Shaping a minibinder against a DUF4440 domain protein

The surface this binder covers, on a DUF4440 domain-containing protein from Actinomycetes, includes a helix bearing tryptophan, methionine and tyrosine side chains. Around it lie an acidic loop beside a histidine, a stretch of small residues, and a loop carrying serine and arginine.

The target sequence is: MTEQSPFTTTPFTPTPEETRTLLDWFDRYDEYARRNDTGAMADVARFPLTVTTNDSRGECVTQEWDRDTFVQSMSMNGSTAKIDNERRPFFLDSDLAVVITDSTVTGEDGTHHMRYADVMAKVGGEWRFTHMIQAGWGDMLLQYQAA

The starting binder, a helical protein of 76 residues, is: MSKEKREAIRKEVDELISEAIKLSKEAGNLIFTIFFRSKQKYVKQMPDEQFDENADTILKNAKIFVAVAEVLLAYA

All structures and outcomes here are computed rather than measured, so the effects on binding may be mistaken. Each trial mutates the best binder so far, called the incumbent, and is compared with it.

What happens if binder phenylalanine 35 changes to tyrosine and lysine 60 to isoleucine, when the first rests on target Trp137 and Met140 and the second only grazes Ala147? The modelled interaction gets weaker, and the starting design stays. The variant cannot be placed reliably on the target. A hydroxyl may be unwelcome among these nonpolar groups, but either mutation could be responsible.

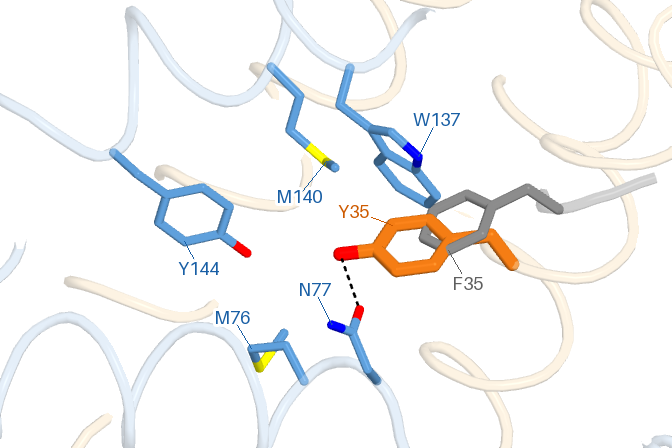
Phenylalanine 35 to tyrosine near target Met76, Trp137 and Met140, with the old side chain gray, the new one orange and target residues blue. Only one of the repeated predictions is pictured each time, with dashes for its possible hydrogen bonds; the discussion ignores those that don't recur across predictions.

Binder Tyr75, on the third helix, lies against target Ser56 and Arg57. How does tyrosine 75 to asparagine fare? It is predicted to boost binding greatly, and the variant becomes the incumbent. The asparagine hydrogen bonds to target Ser56, suggesting that a compact amide suits this polar loop better than a bulky ring.

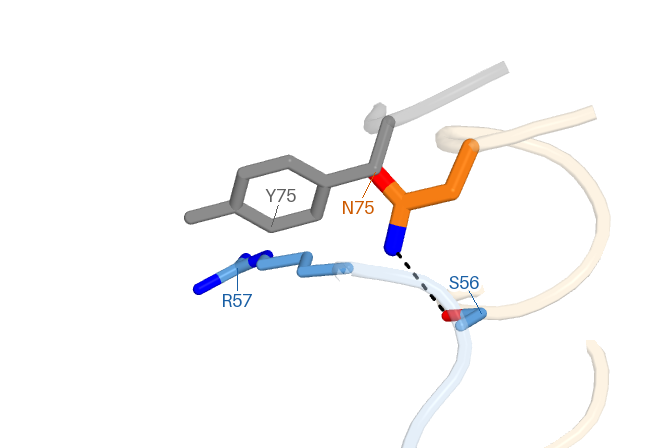
Tyrosine 75 to asparagine beside target Ser56 and Arg57.

With that hydrogen bond to target Ser56 in place, what does asparagine 75 to serine do? It is expected to hurt badly, so asparagine stays. No dependable bound arrangement emerges. Serine can also form hydrogen bonds, but it may lack the reach or geometry of the amide.

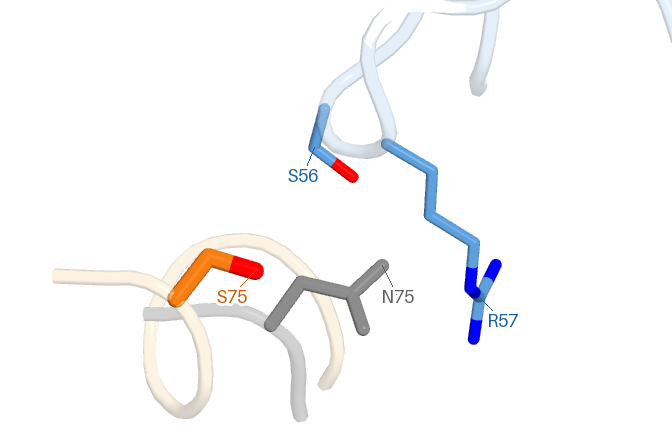
Asparagine 75 to serine beside target Ser56 and Arg57.

Binder Phe36, on the second helix, only brushes target Met140. What follows from phenylalanine 36 to aspartate? The mutation is predicted to be very damaging and is dropped. The binder's position becomes uncertain, and so slight a contact hardly explains the loss. The ring may support the binder's own fold, or a charge may be costly so near the methionine.

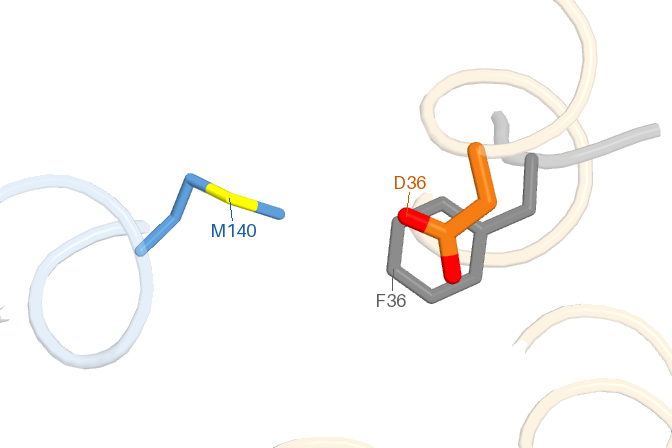
Phenylalanine 36 to aspartate near target Met140.

What about isoleucine 31 to glutamate with phenylalanine 32 to tyrosine, where the isoleucine touches target His112 and Met114 and the phenylalanine touches Trp137 and Met140? The pair is predicted to be tolerated, without gain, and is not kept. The glutamate just skims target Met114, while the tyrosine retains the ring's contacts and hydrogen bonds to the backbone of target Gly136 and Met140. The effects may cancel, or both may be small.

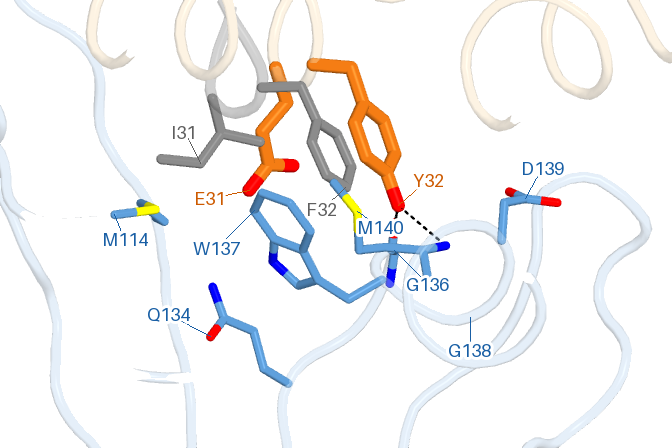
Isoleucine 31 to glutamate and phenylalanine 32 to tyrosine near target Met114, Gly136, Trp137 and Met140.

Binder Ser38 scarcely reaches target Gly78, while binder Val68 sits against target Asp139, Met140 and Gln143. How do serine 38 to aspartate and valine 68 to threonine act together? The modelled interaction gets stronger, and both are carried forward. The aspartate hydrogen bonds to target Ser79 and Thr80, including the latter's backbone, and the threonine stays against Asp139 and Met140. Elsewhere, binder Asn75 loses its hydrogen bond in this model. A carboxylate suits a loop of hydroxyls and backbone amides, and threonine plausibly suits a partly polar site, but this trial cannot divide the credit.

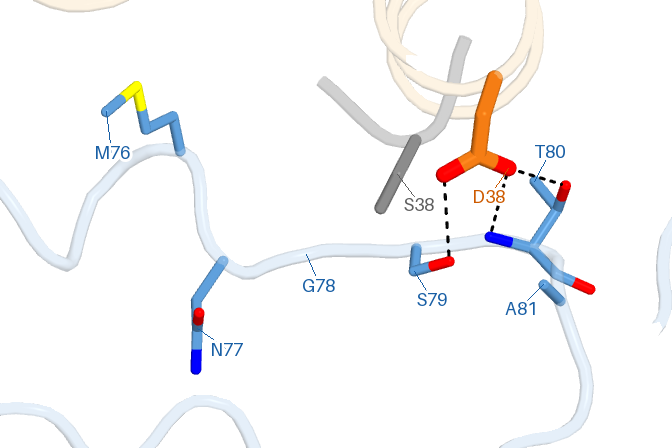
Serine 38 to aspartate beside target Gly78, Ser79 and Thr80.

Binder Phe36 and Thr68 now both touch target Met140, and the threonine also meets Asp139. What comes of phenylalanine 36 to leucine with threonine 68 to isoleucine? The variant is expected to be a much weaker binder and is set aside. The leucine makes no lasting target contact, whereas the isoleucine keeps its neighbours and adds target Gln143. Loss of the ring, crowding at position 68, or both could be the cause.

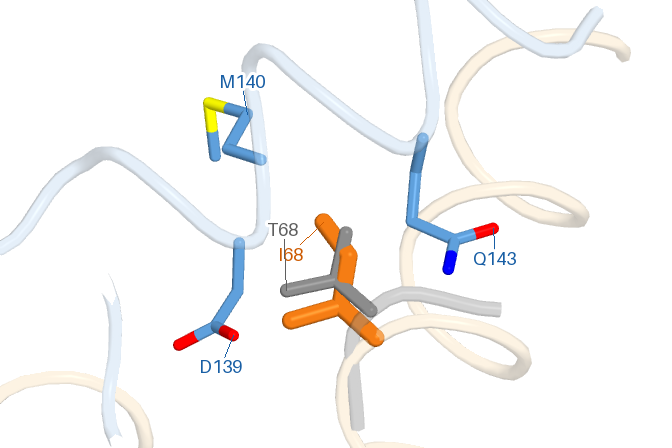
Threonine 68 to isoleucine against target Asp139, Met140 and Gln143.

How does lysine 60 to methionine affect a position that lightly touches target Gln72 and Ala147? Predicted binding is essentially unchanged, and the incumbent stays. The methionine makes only glancing contact with target Gln72 and Tyr144, so this position probably contributes little to the interface.

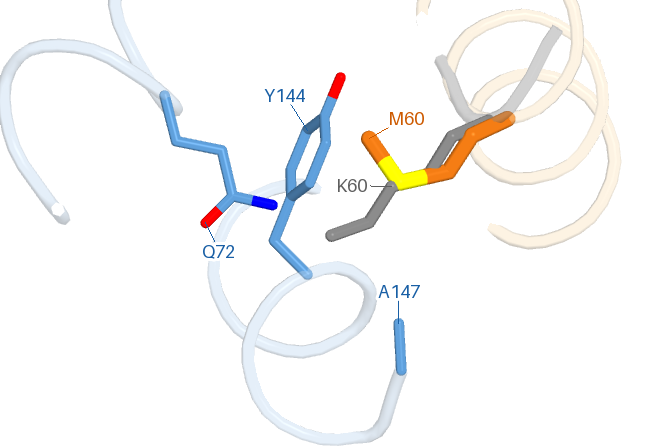
Lysine 60 to methionine near target Gln72, Tyr144 and Ala147.

Binder Asn61 hydrogen bonds to target Ser75 and Tyr144. What is the effect of asparagine 61 to phenylalanine? It is predicted to diminish binding and is rejected. The ring lies against target Gln72, Ser73, Met76 and Tyr144, but this broader contact apparently does not replace the small amide's hydrogen bonds.

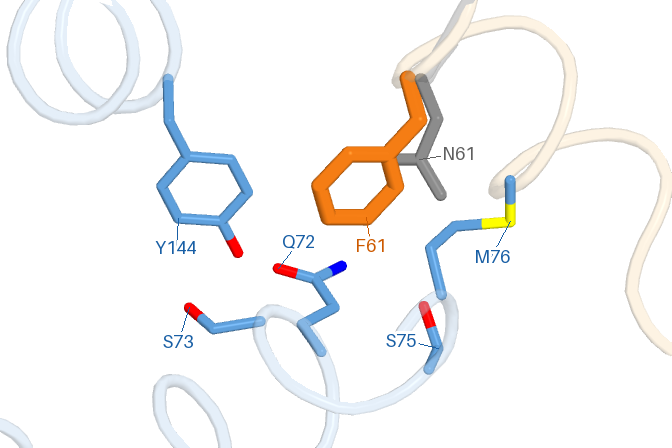
Asparagine 61 to phenylalanine among target Gln72, Ser75, Met76 and Tyr144.

In the incumbent, Ile31 has no persistent contact with the target. What does isoleucine 31 to methionine do? It is predicted to be advantageous and is carried forward. The methionine reaches target His112, Gly136 and Trp137, probably because its long, unbranched chain can bend to fit among them. Binder Leu30 also gains contacts, and binder Lys25 forms a salt bridge with target Asp109.

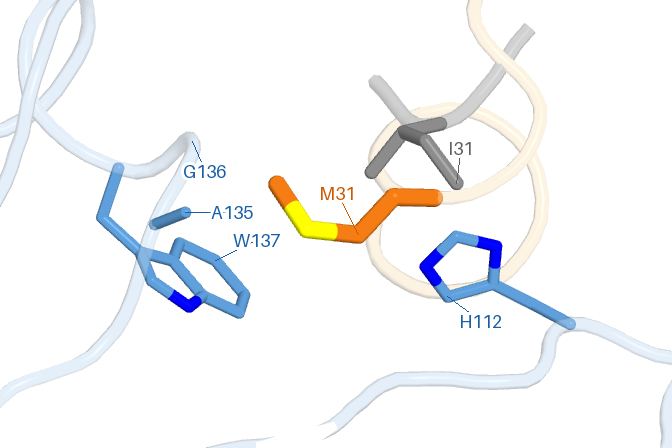
Isoleucine 31 to methionine near target His112, Gly136 and Trp137.

Binder Ile64 leans on target Tyr144, and binder Leu72 on target Asp139. How does the design respond to isoleucine 64 to alanine with leucine 72 to lysine? The modelled interaction gets far weaker, and neither is kept. The lysine forms a salt bridge with target Asp139 and a hydrogen bond to the Gly136 backbone. However, the alanine touches target Gln143 instead of Tyr144, and binder Asn61 loses its bond to that tyrosine. Lost nonpolar bulk at either position may outweigh the new polar contacts.

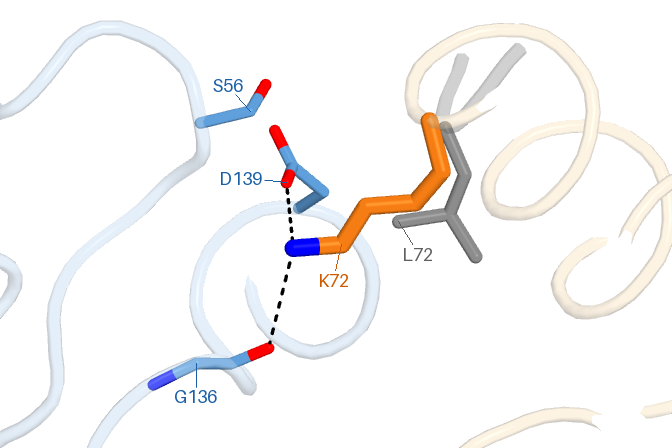
Leucine 72 to lysine near target Ser56, Gly136 and Asp139.

What results from lysine 25 to arginine and isoleucine 34 to arginine, given that the lysine pairs with target Asp109 and the isoleucine rests on target His112? Together they are expected to neither help nor hurt, leaving the incumbent in place. Binder Arg25 has no stable target partner, while binder Arg34 keeps the histidine contact and adds a hydrogen bond to it. That bond may offset the lost salt bridge.

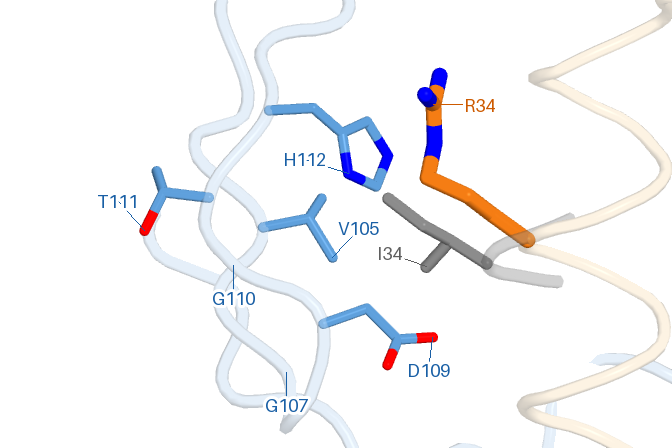
Isoleucine 34 to arginine near target Asp109 and His112.

Binder Lys39 hydrogen bonds to the backbone of target Asn77 and Gly78, and binder Asn61 bonds to target Tyr144. Where do lysine 39 to arginine and asparagine 61 to tyrosine lead? The variant is expected to be a weaker binder and is discarded. The arginine bonds to the target backbone at Met76 and Gly78. The tyrosine bonds to it at Gln72 and touches Met76 and Tyr144, but the bond to Tyr144 is gone. This echoes the earlier ring at position 61, although the arginine may share the blame.

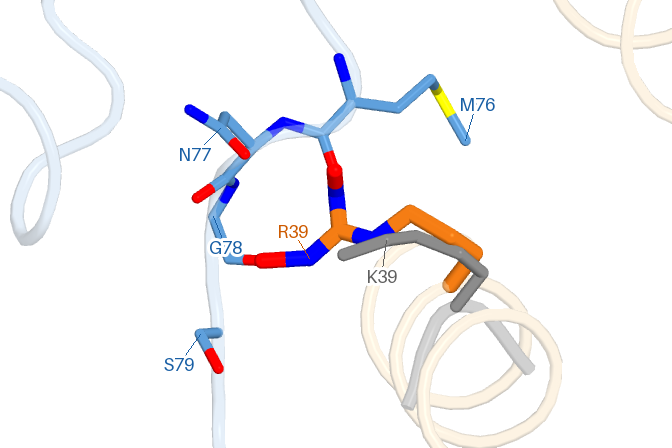
Lysine 39 to arginine beside target Met76, Asn77 and Gly78.

What does threonine 68 to asparagine do where the binder meets target Asp139 and Met140? It is predicted to diminish binding sharply, so threonine remains. The asparagine keeps both contacts and even bonds to the Met140 backbone, but binder Phe35 loses its contact with that methionine. The site may prefer the compact, branched shape shared by threonine and valine.

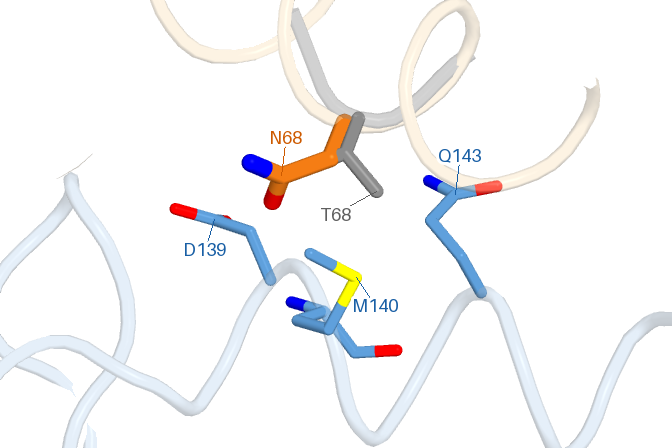
Threonine 68 to asparagine against target Asp139, Met140 and Gln143.

Binder Asp38 now hydrogen bonds to target Ser79, Thr80 and the backbone of Ala81. What happens on changing aspartate 38 back to serine? The reversal is predicted to be tolerated, with no advantage, so aspartate stays. Serine still bonds to target Ser79 and the Thr80 backbone, which seems sufficient. This hints that binder Thr68 supplied much of the earlier paired gain, though the surrounding design has since changed.

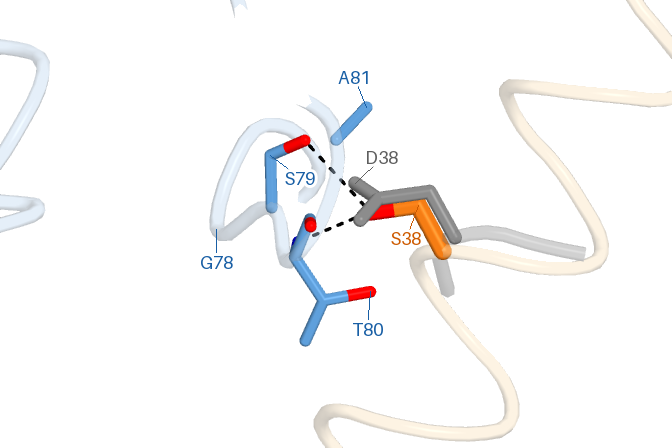
Aspartate 38 to serine beside target Ser79, Thr80 and Ala81.

How do lysine 25 to alanine and phenylalanine 32 to tyrosine fare, when the lysine pairs with target Asp109 and the ring sits on target Trp137 and Met140? The modelled interaction stays about as strong, and the incumbent holds. The alanine loses the salt bridge, while the tyrosine keeps its packing and bonds to the target backbone at Gly136, Trp137 and Met140. Either the salt bridge matters little or these bonds compensate.

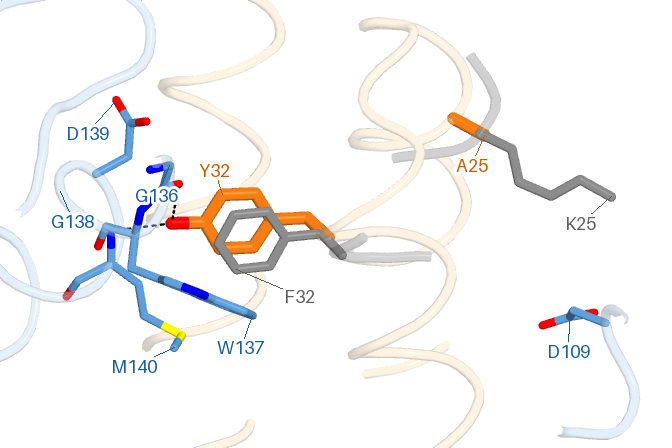
Lysine 25 to alanine and phenylalanine 32 to tyrosine near target Asp109, Trp137 and Met140.

Binder Met31 lies among target His112, Gly136 and Trp137. What follows from methionine 31 to proline? It is predicted to be highly damaging and is not adopted. The proline makes no sustained target contact, and binder Leu30, Thr33 and Arg37 lose packing against the acidic loop. Proline lacks the backbone hydrogen that helices use for bonding, so it probably also distorts the second helix.

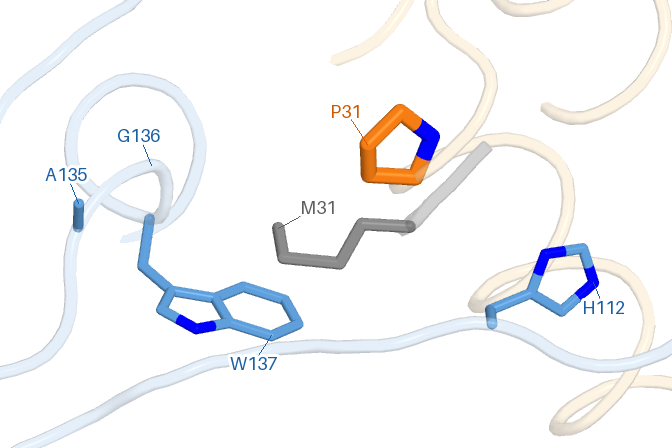
Methionine 31 to proline near target His112, Gly136 and Trp137.

In the incumbent, Asn75 bonds to target Ser56 and touches Arg57. What does asparagine 75 to lysine bring? It is expected to hurt, and asparagine is retained. The lysine touches both target residues but makes no hydrogen bond, and its positive charge lies close to that of Arg57, which likely repels it.

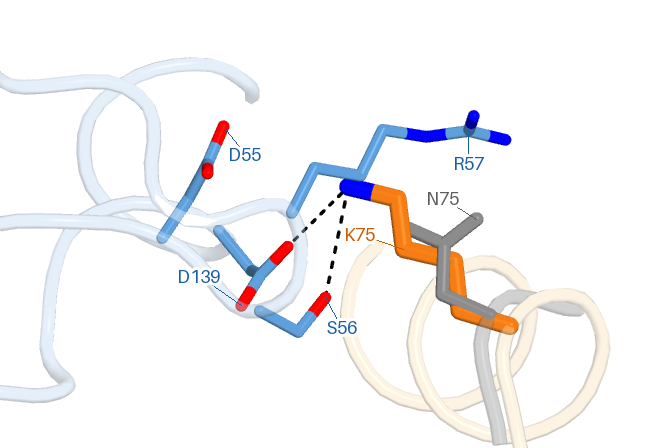
Asparagine 75 to lysine beside target Ser56 and Arg57.

The best design overall carries isoleucine 31 to methionine, serine 38 to aspartate, valine 68 to threonine and tyrosine 75 to asparagine. It is expected to be a much stronger binder than the start, and its interface is modelled with confidence.

Its sequence is: MSKEKREAIRKEVDELISEAIKLSKEAGNLMFTIFFRDKQKYVKQMPDEQFDENADTILKNAKIFVATAEVLLANA

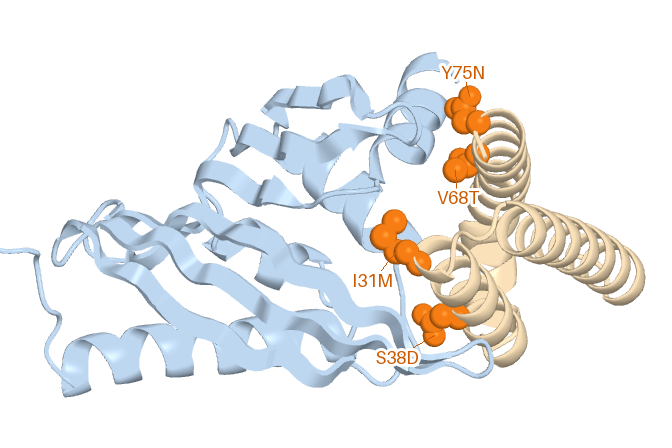
The whole final complex, with the target pale blue, the binder pale orange and side chains that differ from the start as orange spheres.

The predictions favor a nonpolar centre, with binder Phe32 and Phe35 over target Trp137 and Met140, Phe65 also on that methionine, and a flexible Met31 reaching target His112 and Trp137. Tyrosine appears acceptable at position 32. Binder Phe36 is worth keeping despite its modest contact, and so are Ile64 and Leu72, though these two are tested only together.

Around that centre, the predictions favor compact polar side chains on the binder: asparagine at 75 for target Ser56, asparagine at 61 for target Tyr144, threonine at 68 against target Asp139 and Met140, and aspartate or serine at 38 for target Ser79 and Thr80. Binder positions 25 and 60 look permissive. The predictions argue against proline at 31, aspartate at 36, aromatic rings at 61, asparagine and possibly isoleucine at 68, and tyrosine, serine or lysine at 75. They also caution against adding a hydrogen bond or salt bridge at the expense of existing nonpolar packing.